Q: The target is a peroxiredoxin from Balneolaceae: MSMNKGDRAPEFQLTDTNGDKVTLKEIQAQGQGDTILLFFPLAFSGVCTKEMCTVRDNMKLYNAFKATITAISVDSFFTLKEFKKANNINFTLLSDFNREASKTYGVLYEDYFGMKGVSKRSAFIISPEGKIKYAEVLEDSGQQPDFKAIQNILSGK

The starting binder is: NMIRDAIENIRIYKRQLRNQIRLLRELIRSGDPGNRAEIEMRIDIIRALAIQLRIVERWLREELQ

Predicted complex (target, then binder):
């Protein structure tokens, strides 16, 4: 079962695109507001590329909310490094290569077009105190997160 | 170990690509216009997997120099 609003956000230690291990606590310490976690299925796919570029293009808004954005997939950090470079992604990408965070957040597909251990597209907003304020898990990998709902919560509306 | 993981990933990507290409050919051969959306999705997945395979193969080649 995936995480819900009100739950304490599970901790993790994942690999960033420089190959360094990073915890959720360290990510939250980078900013002064909410942390947004975006899980996505497959780097370089069209829907994932669109999602990441949409976030990239709106970074001024997220910075105004003092929000920290981190996207997570099960792809290797080598893949994510190239994906970040190819699309000029201006926020943190983390490799969940061993499926640890995807499992604890409850976002793994049982079967994704014949592939196992792929993360569902999802969005979580985590308060500085570690509480989940928003949880969206998409079963249809062709859909985008509800960015309007996300932005409304970040703004306090 | 990262080298061992890369070798395993390459094997997985190659197997997945073979399976996806076979399934794509079967969908196209059926000629059913109702399969358009699935055909497009599988082409996209194949493209993404091929890119990822090339990235890991390049990394492994450079690491083994």
């Amino acid at each position: 079962m995936s995480m819900n609003k009100g739950d304490r956000a599970p901790e993790f230690q994942l690999t960033d695109t420089n190959g360094d291990k990073v915890t959720l606590k360290e990510i939250q310490a980078q900013g002064q507001g909410d942390t947004i976690l975006l899980f996505f299925p497959l780097a370089f796919s069209g829907v994932c590329t669109k999602e990441m570029c949409t976030v990239r293009d709106n970074m001024k808004l997220y910075n105004a909310f003092k929000a920290t954005i981190t996207a997570i997939s099960v792809d290797s950090f080598f893949t994510l490094k190239e994906f970040k470079k190819a699309n000029n992604i201006n926020f943190t990408l983390l490799s969940d290569f061993n499926r640890e965070a995807s499992k604890t957040y409850g976002v793994l597909y049982e079967d994704y077009f014949g592939m196992k251990g792929v993360s569902k597209r999802s969005a979580f907003i985590i308060s500085p105190e570690g509480k989940i304020k928003y949880a969206e898990v998409l079963e249809d990998s062709g859909q985008q997160p509800d960015f309007k709902a996300i932005q409304n919560i970040l703004s306090g509306k | 170990n990262m080298i061992r993981d890369a070798i395993e990933n390459i094997r997985i990507y190659k197997r997945q690509l073979r399976n996806q290409i076979r399934l794509l050919r079967e969908l196209i051969r059926s000629g059913d216009p109702g399969n358009r959306a699935e055909i497009e999705m599988r082409i996209d997945i194949i493209r993404a997997l091929a890119i990822q395979l090339r990235i890991v193969e390049r990394w492994l080649r450079e690491e083994l120099q």

A: All structures and outcomes here are computed predictions, untested by experiment.

Q: What happens in the first step, with p.Asn9Ser, p.Met41Arg and p.Ile45Met in the binder?

A: The design scores below the start, which remains the incumbent. Binder Arg41 keeps the contact with target Phe113 and adds a salt bridge to target Asp140, while Met45 extends its reach to target Met115. The shorter Ser9, however, only grazes target Phe97, where Asn9 rests. The added contacts bring no net benefit, and no single change can be blamed.

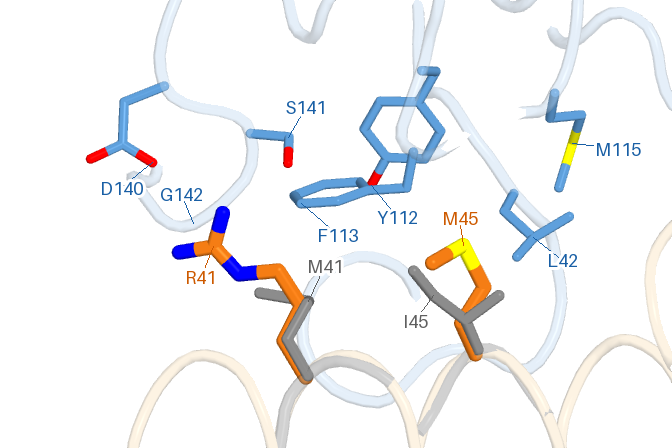
Changes p.Ile45Met and p.Met41Arg near target Leu42, Phe113, Met115 and Asp140, with old side chains gray, new ones orange and target residues blue. Each close-up shows one of several predicted models, with close polar atoms joined by dashes; the text follows the consensus of the predictions, so the two can differ.

Q: What does p.Glu26Arg do?

A: It is predicted to bind better and becomes the incumbent. Position 26, in the binder's first helix, has no lasting target contact as glutamate or arginine. The charge reverses, but the contacts don't explain the gain.

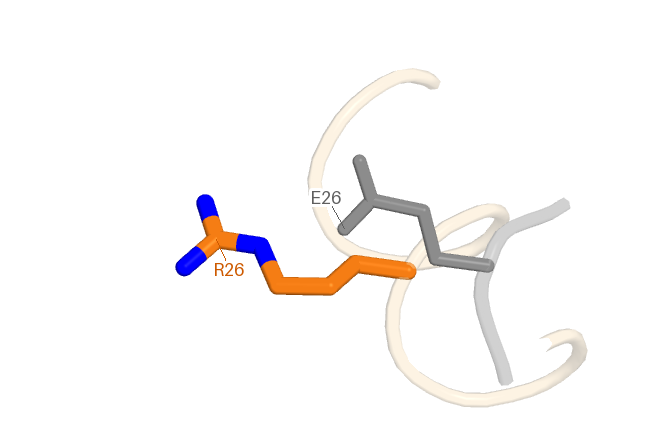
Change p.Glu26Arg, with no target residue close enough to draw.

Q: And p.Ile55Arg, in the second helix?

A: Predicted binding is far weaker. Binder Ile55 lies against target Phe44 and Glu82; with arginine, the binder cannot be placed reliably. A long, charged side chain probably suits this partly aromatic surface poorly, despite the nearby glutamate.

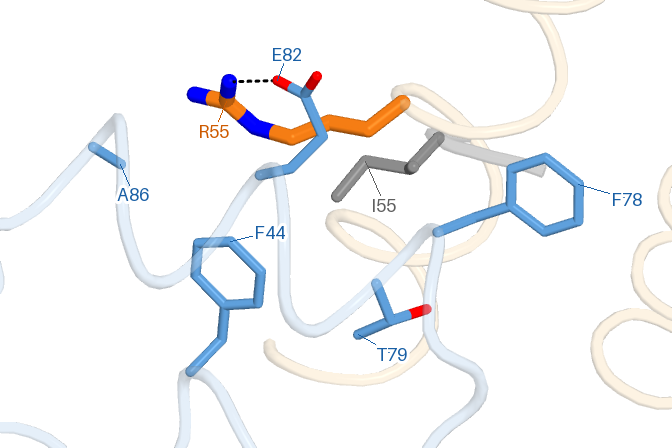
Change p.Ile55Arg beside target Phe44, Phe78, Thr79 and Glu82.

Q: How do p.Asn19Ser, p.Arg42Val and p.Asp44Ser fare?

A: They are inferior by the score. Binder Val42 still touches target Phe113 but cannot make arginine's hydrogen bond to its backbone. Ser44 keeps the bond to the backbone of target Gly46 and loses target Ser45, while Ser19 gives up a faint contact with target Gly114. Binder Leu23 newly meets target Phe113, apparently without compensating.

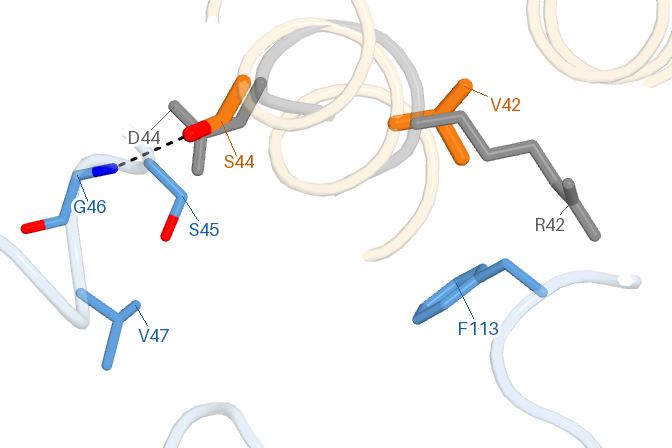
Changes p.Asp44Ser and p.Arg42Val with target Ser45, Gly46 and Phe113.

Q: What about p.Tyr13Glu, p.Gln20Glu and p.Asp44Gly?

A: The predicted loss is large, with no dependable binding arrangement. In the incumbent, Gln20 and Asp44 hydrogen-bond to the target backbone at Phe113 and Gly46, respectively, and Tyr13 brushes target Ser76 and Thr79. Glutamate lacks glutamine's hydrogen-bond donor, and glycine tends to destabilize helices, so several causes are plausible.

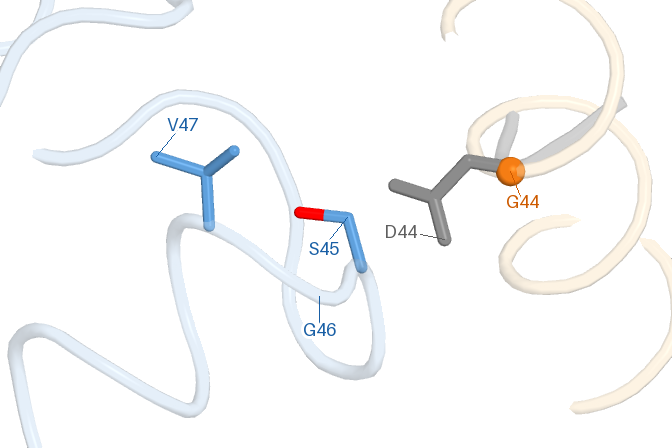
Change p.Asp44Gly next to target Ser45, Gly46 and Val47.

Q: What comes of p.Ile45Leu, p.Ala48Met and p.Leu49Phe?

A: This step scores far below the incumbent. Binder Leu45 retains target Phe113 but loses Leu42 and Tyr112. Met48 covers the same target residues as alanine, Leu42, Phe44 and Ser45, and Phe49 presses more closely on target Leu42 and Met115. Meanwhile, binder Glu38 and Arg42 lose target Phe113, suggesting that the added bulk displaces the second helix.

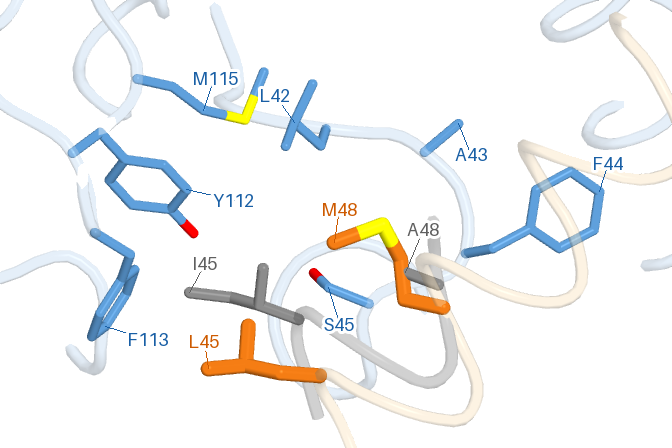
Changes p.Ala48Met and p.Ile45Leu among target Leu42, Phe44, Ser45, Tyr112 and Phe113.

Q: And p.Met41Leu, p.Leu49Arg and p.Gln52His?

A: The design is predicted to bind far worse. Binder Leu41 keeps target Phe113, and Arg49 leans on target Met115. His52 preserves the hydrogen bond to the backbone of target Ala43 and adds target Leu42 and Phe44, but loses the bond to target Asp75. Although binder Arg58 gains a salt bridge with target Glu82, the first helix loses contacts with target Phe77, Phe97 and Met115. The new side chains may disturb how the two helices sit on the target.

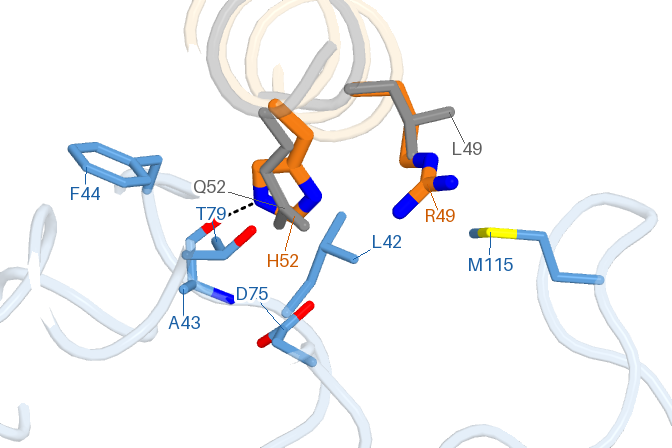
Changes p.Gln52His and p.Leu49Arg near target Ala43, Asp75, Thr79 and Met115.

Q: What does p.Arg42Val do alone?

A: It scores about level, so the incumbent keeps Arg42. Again the backbone hydrogen bond to target Phe113 disappears, while binder Val42 and Leu23 lie against that residue. The bond seems dispensable, which points to the changes at 19 and 44, or the combination, for the earlier loss.

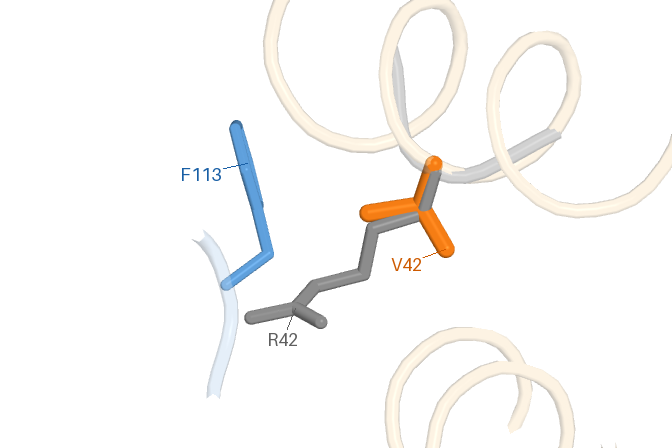
Change p.Arg42Val beside target Phe113.

Q: How about p.Asn9Phe, p.Ile45Leu and p.Val56Ile?

A: Predicted binding is weaker. Binder position 9 loses target Phe97, and position 56 loses target Phe78. Leu45 keeps target Phe113 but trades Leu42 and Tyr112 for Met115, while binder Leu49 picks up target Leu42. Larger hydrophobic side chains evidently need not fit the target's aromatic rings more closely.

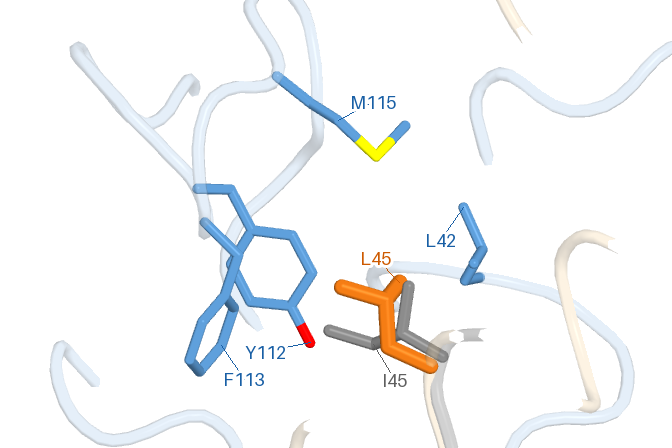
Change p.Ile45Leu with target Leu42, Tyr112, Phe113 and Met115.

Q: What follows from p.Ile12Val, p.Ala48Val and p.Gln52Ser?

A: A large predicted gain, and all three enter the incumbent. Binder Val12 settles against target Phe97, which Ile12 does not steadily touch. Val48 presents more hydrophobic surface than alanine to target Leu42, Phe44 and Ser45. Ser52 exchanges glutamine's hydrogen bonds to target Ala43 and Asp75 for one to Thr79.

Elsewhere, binder Ala6 meets target Phe78, and Tyr13 hydrogen-bonds to the backbone of target Ser76. Binder Gln16 slips from target Met115, and Asp44 from target Ser45 and Gly46. Smaller residues at 12 and 52 may let the first helix sit closer, though no change is isolated.

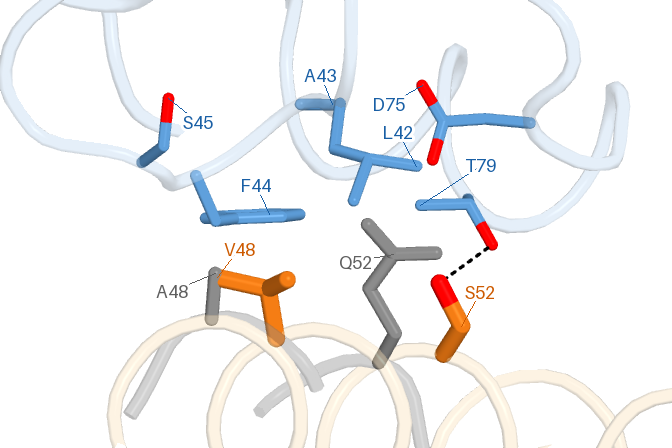
Changes p.Ala48Val and p.Gln52Ser among target Leu42, Phe44, Ser45, Asp75 and Thr79.

Q: What about p.Asn9Arg, p.Tyr13Phe and p.Asp44Gln?

A: They are far inferior by the score. Binder Arg9 spreads across target Ser76, Phe78 and Phe97, but Val12 loses target Phe97. Phe13, lacking tyrosine's hydroxyl, forfeits the bond to target Ser76 and only skims Thr79. Gln44 loses a marginal contact with target Ser45. Disruption along the first helix seems the likeliest cause.

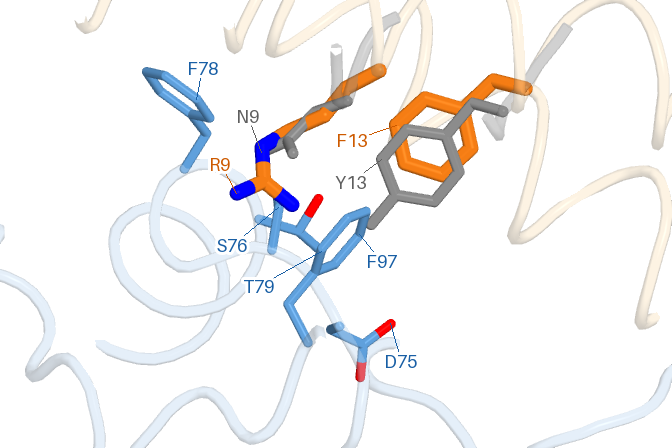
Changes p.Asn9Arg and p.Tyr13Phe near target Ser76, Phe78, Thr79 and Phe97.

Q: And p.Val12Met, p.Leu49Phe and p.Trp59Phe?

A: Predicted binding is much weaker. Each position keeps its target partner: Phe97, Met115 and Phe78, respectively. Yet binder Tyr13 loses target Ser76 and Phe97, hydrogen bond included. Extra bulk at 12 or 49 could dislodge it, and the smaller ring at 59 may also matter.

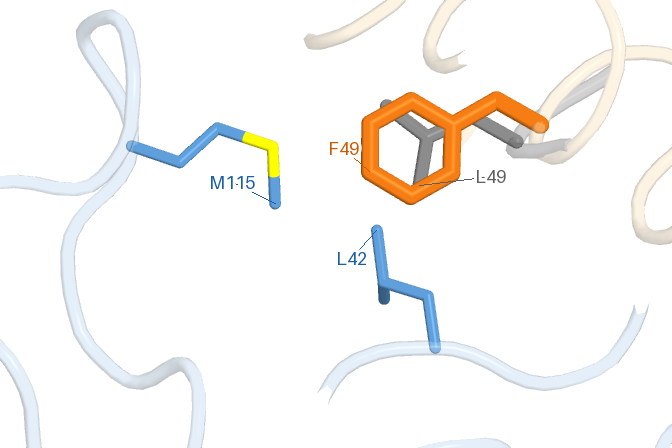
Change p.Leu49Phe beside target Leu42 and Met115.

Q: How do p.Gln16Leu, p.Met41Glu and p.Ile45Val turn out?

A: They score far below the incumbent. Binder Glu41 hydrogen-bonds to target Ser141 instead of covering Phe113. Val45 just grazes target Leu42, whereas isoleucine spans Leu42, Tyr112 and Phe113. Position 16 stays peripheral. Binder Leu23 and Leu49 switch partners, and Tyr13 adds a bond to target Thr79, but the lost hydrophobic cover probably counts for more.

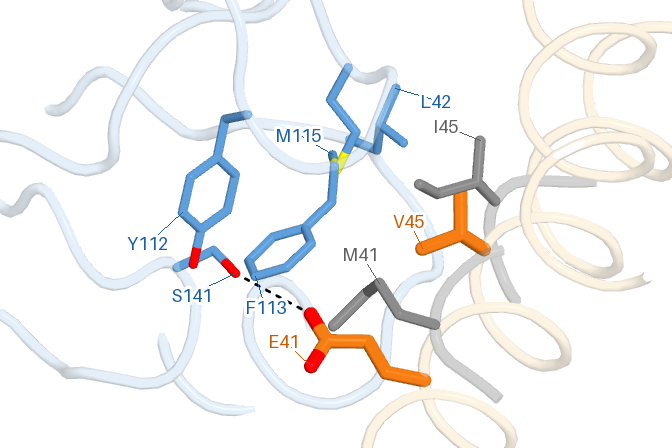
Changes p.Ile45Val and p.Met41Glu with target Leu42, Tyr112, Phe113 and Ser141.

Q: What does p.Ile45Leu do by itself?

A: Predicted binding is essentially unchanged, and Ile45 stays. Leucine keeps target Tyr112 and exchanges Leu42 and Phe113 for Met115. An equally large hydrophobic residue seems acceptable here. The earlier losses involving leucine may stem from the accompanying changes, although those steps start from a different incumbent.

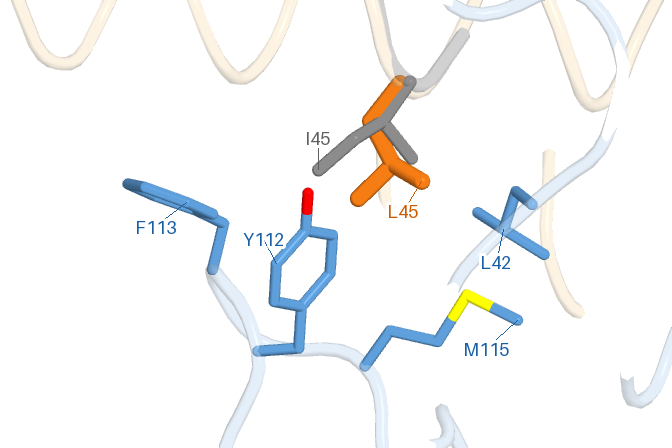
Change p.Ile45Leu amid target Leu42, Tyr112, Phe113 and Met115.

Q: And p.Ile55Gly?

A: It brings a large predicted loss. Binder Ile55 bridges target Phe44, Phe78, Thr79 and Glu82, and glycine holds none of them. Farther away, binder Leu23 and Glu38 lose target Gly114 and Phe113, respectively. Glycine may also loosen the helix, but together with the arginine result, this suggests a need for hydrophobic bulk here.

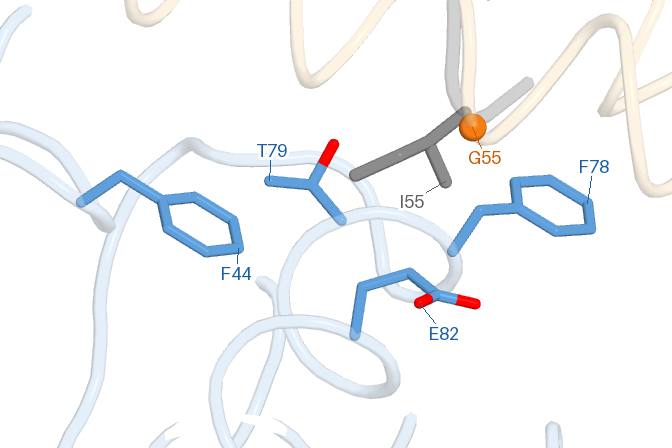
Change p.Ile55Gly facing target Phe44, Phe78, Thr79 and Glu82.

Q: What is the effect of p.Glu38Gln?

A: It is comparable by the score and is not carried forward. Both side chains lie against target Phe113, so this contact appears not to need the negative charge.

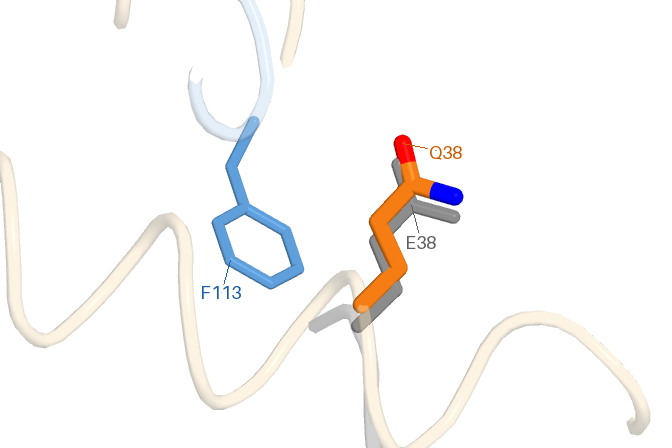
Change p.Glu38Gln next to target Phe113.

Q: And p.Val12Ala?

A: It scores about the same, leaving Val12 in place. Alanine still reaches target Phe97, suggesting that a small nonpolar side chain is enough.

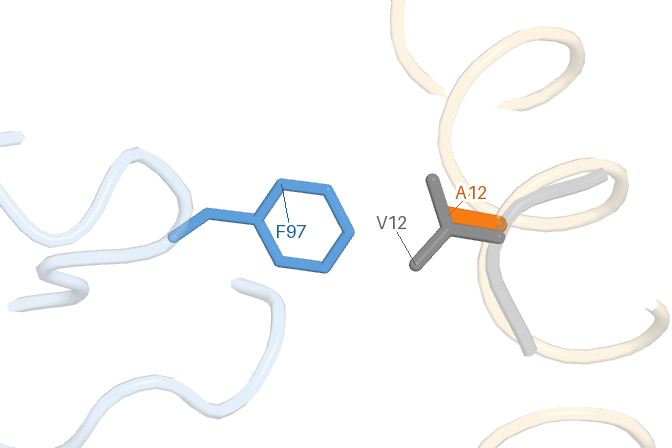
Change p.Val12Ala next to target Phe97.

Q: Which design is best overall?

A: The incumbent carrying p.Ile12Val, p.Glu26Arg, p.Ala48Val and p.Gln52Ser. It is predicted to bind far better than the start, with a confidently modelled interface.

Its sequence is: NMIRDAIENIRVYKRQLRNQIRLLRRLIRSGDPGNRAEIEMRIDIIRVLAISLRIVERWLREELQ

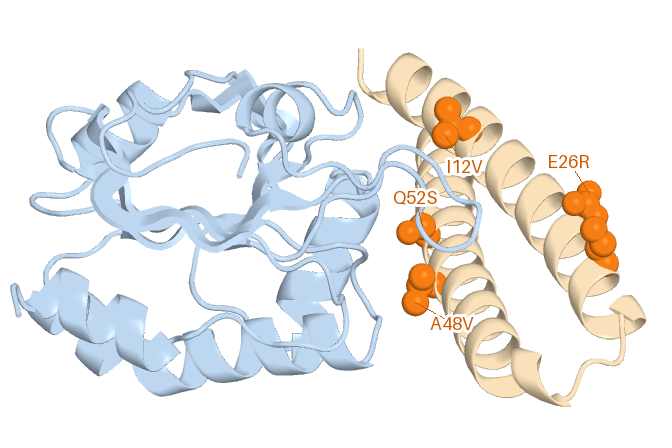
The whole final complex, with the target pale blue, the binder pale orange and side chains that differ from the start as orange spheres.

Q: What does this target want from a binder?

A: The predictions favor closely fitted hydrophobic side chains along the second helix. Binder Ile55, against target Phe44 and Phe78, has the clearest support. Val48 covers target Leu42 and Phe44, while Val56 and Trp59 meet target Phe78. Toward the target loop bearing Tyr112 and Phe113, they favor binder Met41 with isoleucine or leucine at 45.

On the first helix, they favor valine or alanine at 12 against target Phe97, and Tyr13 bonded to the backbone of target Ser76. Binder Ser52 supplies a small polar partner for target Thr79, though its support, like that for Val48, Met41 and Tyr13, comes from combined changes. Arg26 is favored without an evident contact.

The predictions argue against arginine or glycine at 55. More tentatively, they disfavor replacing Tyr13, putting bulky residues at 48 and 49, or trading hydrophobic cover at 41 and 45 for a hydrogen bond.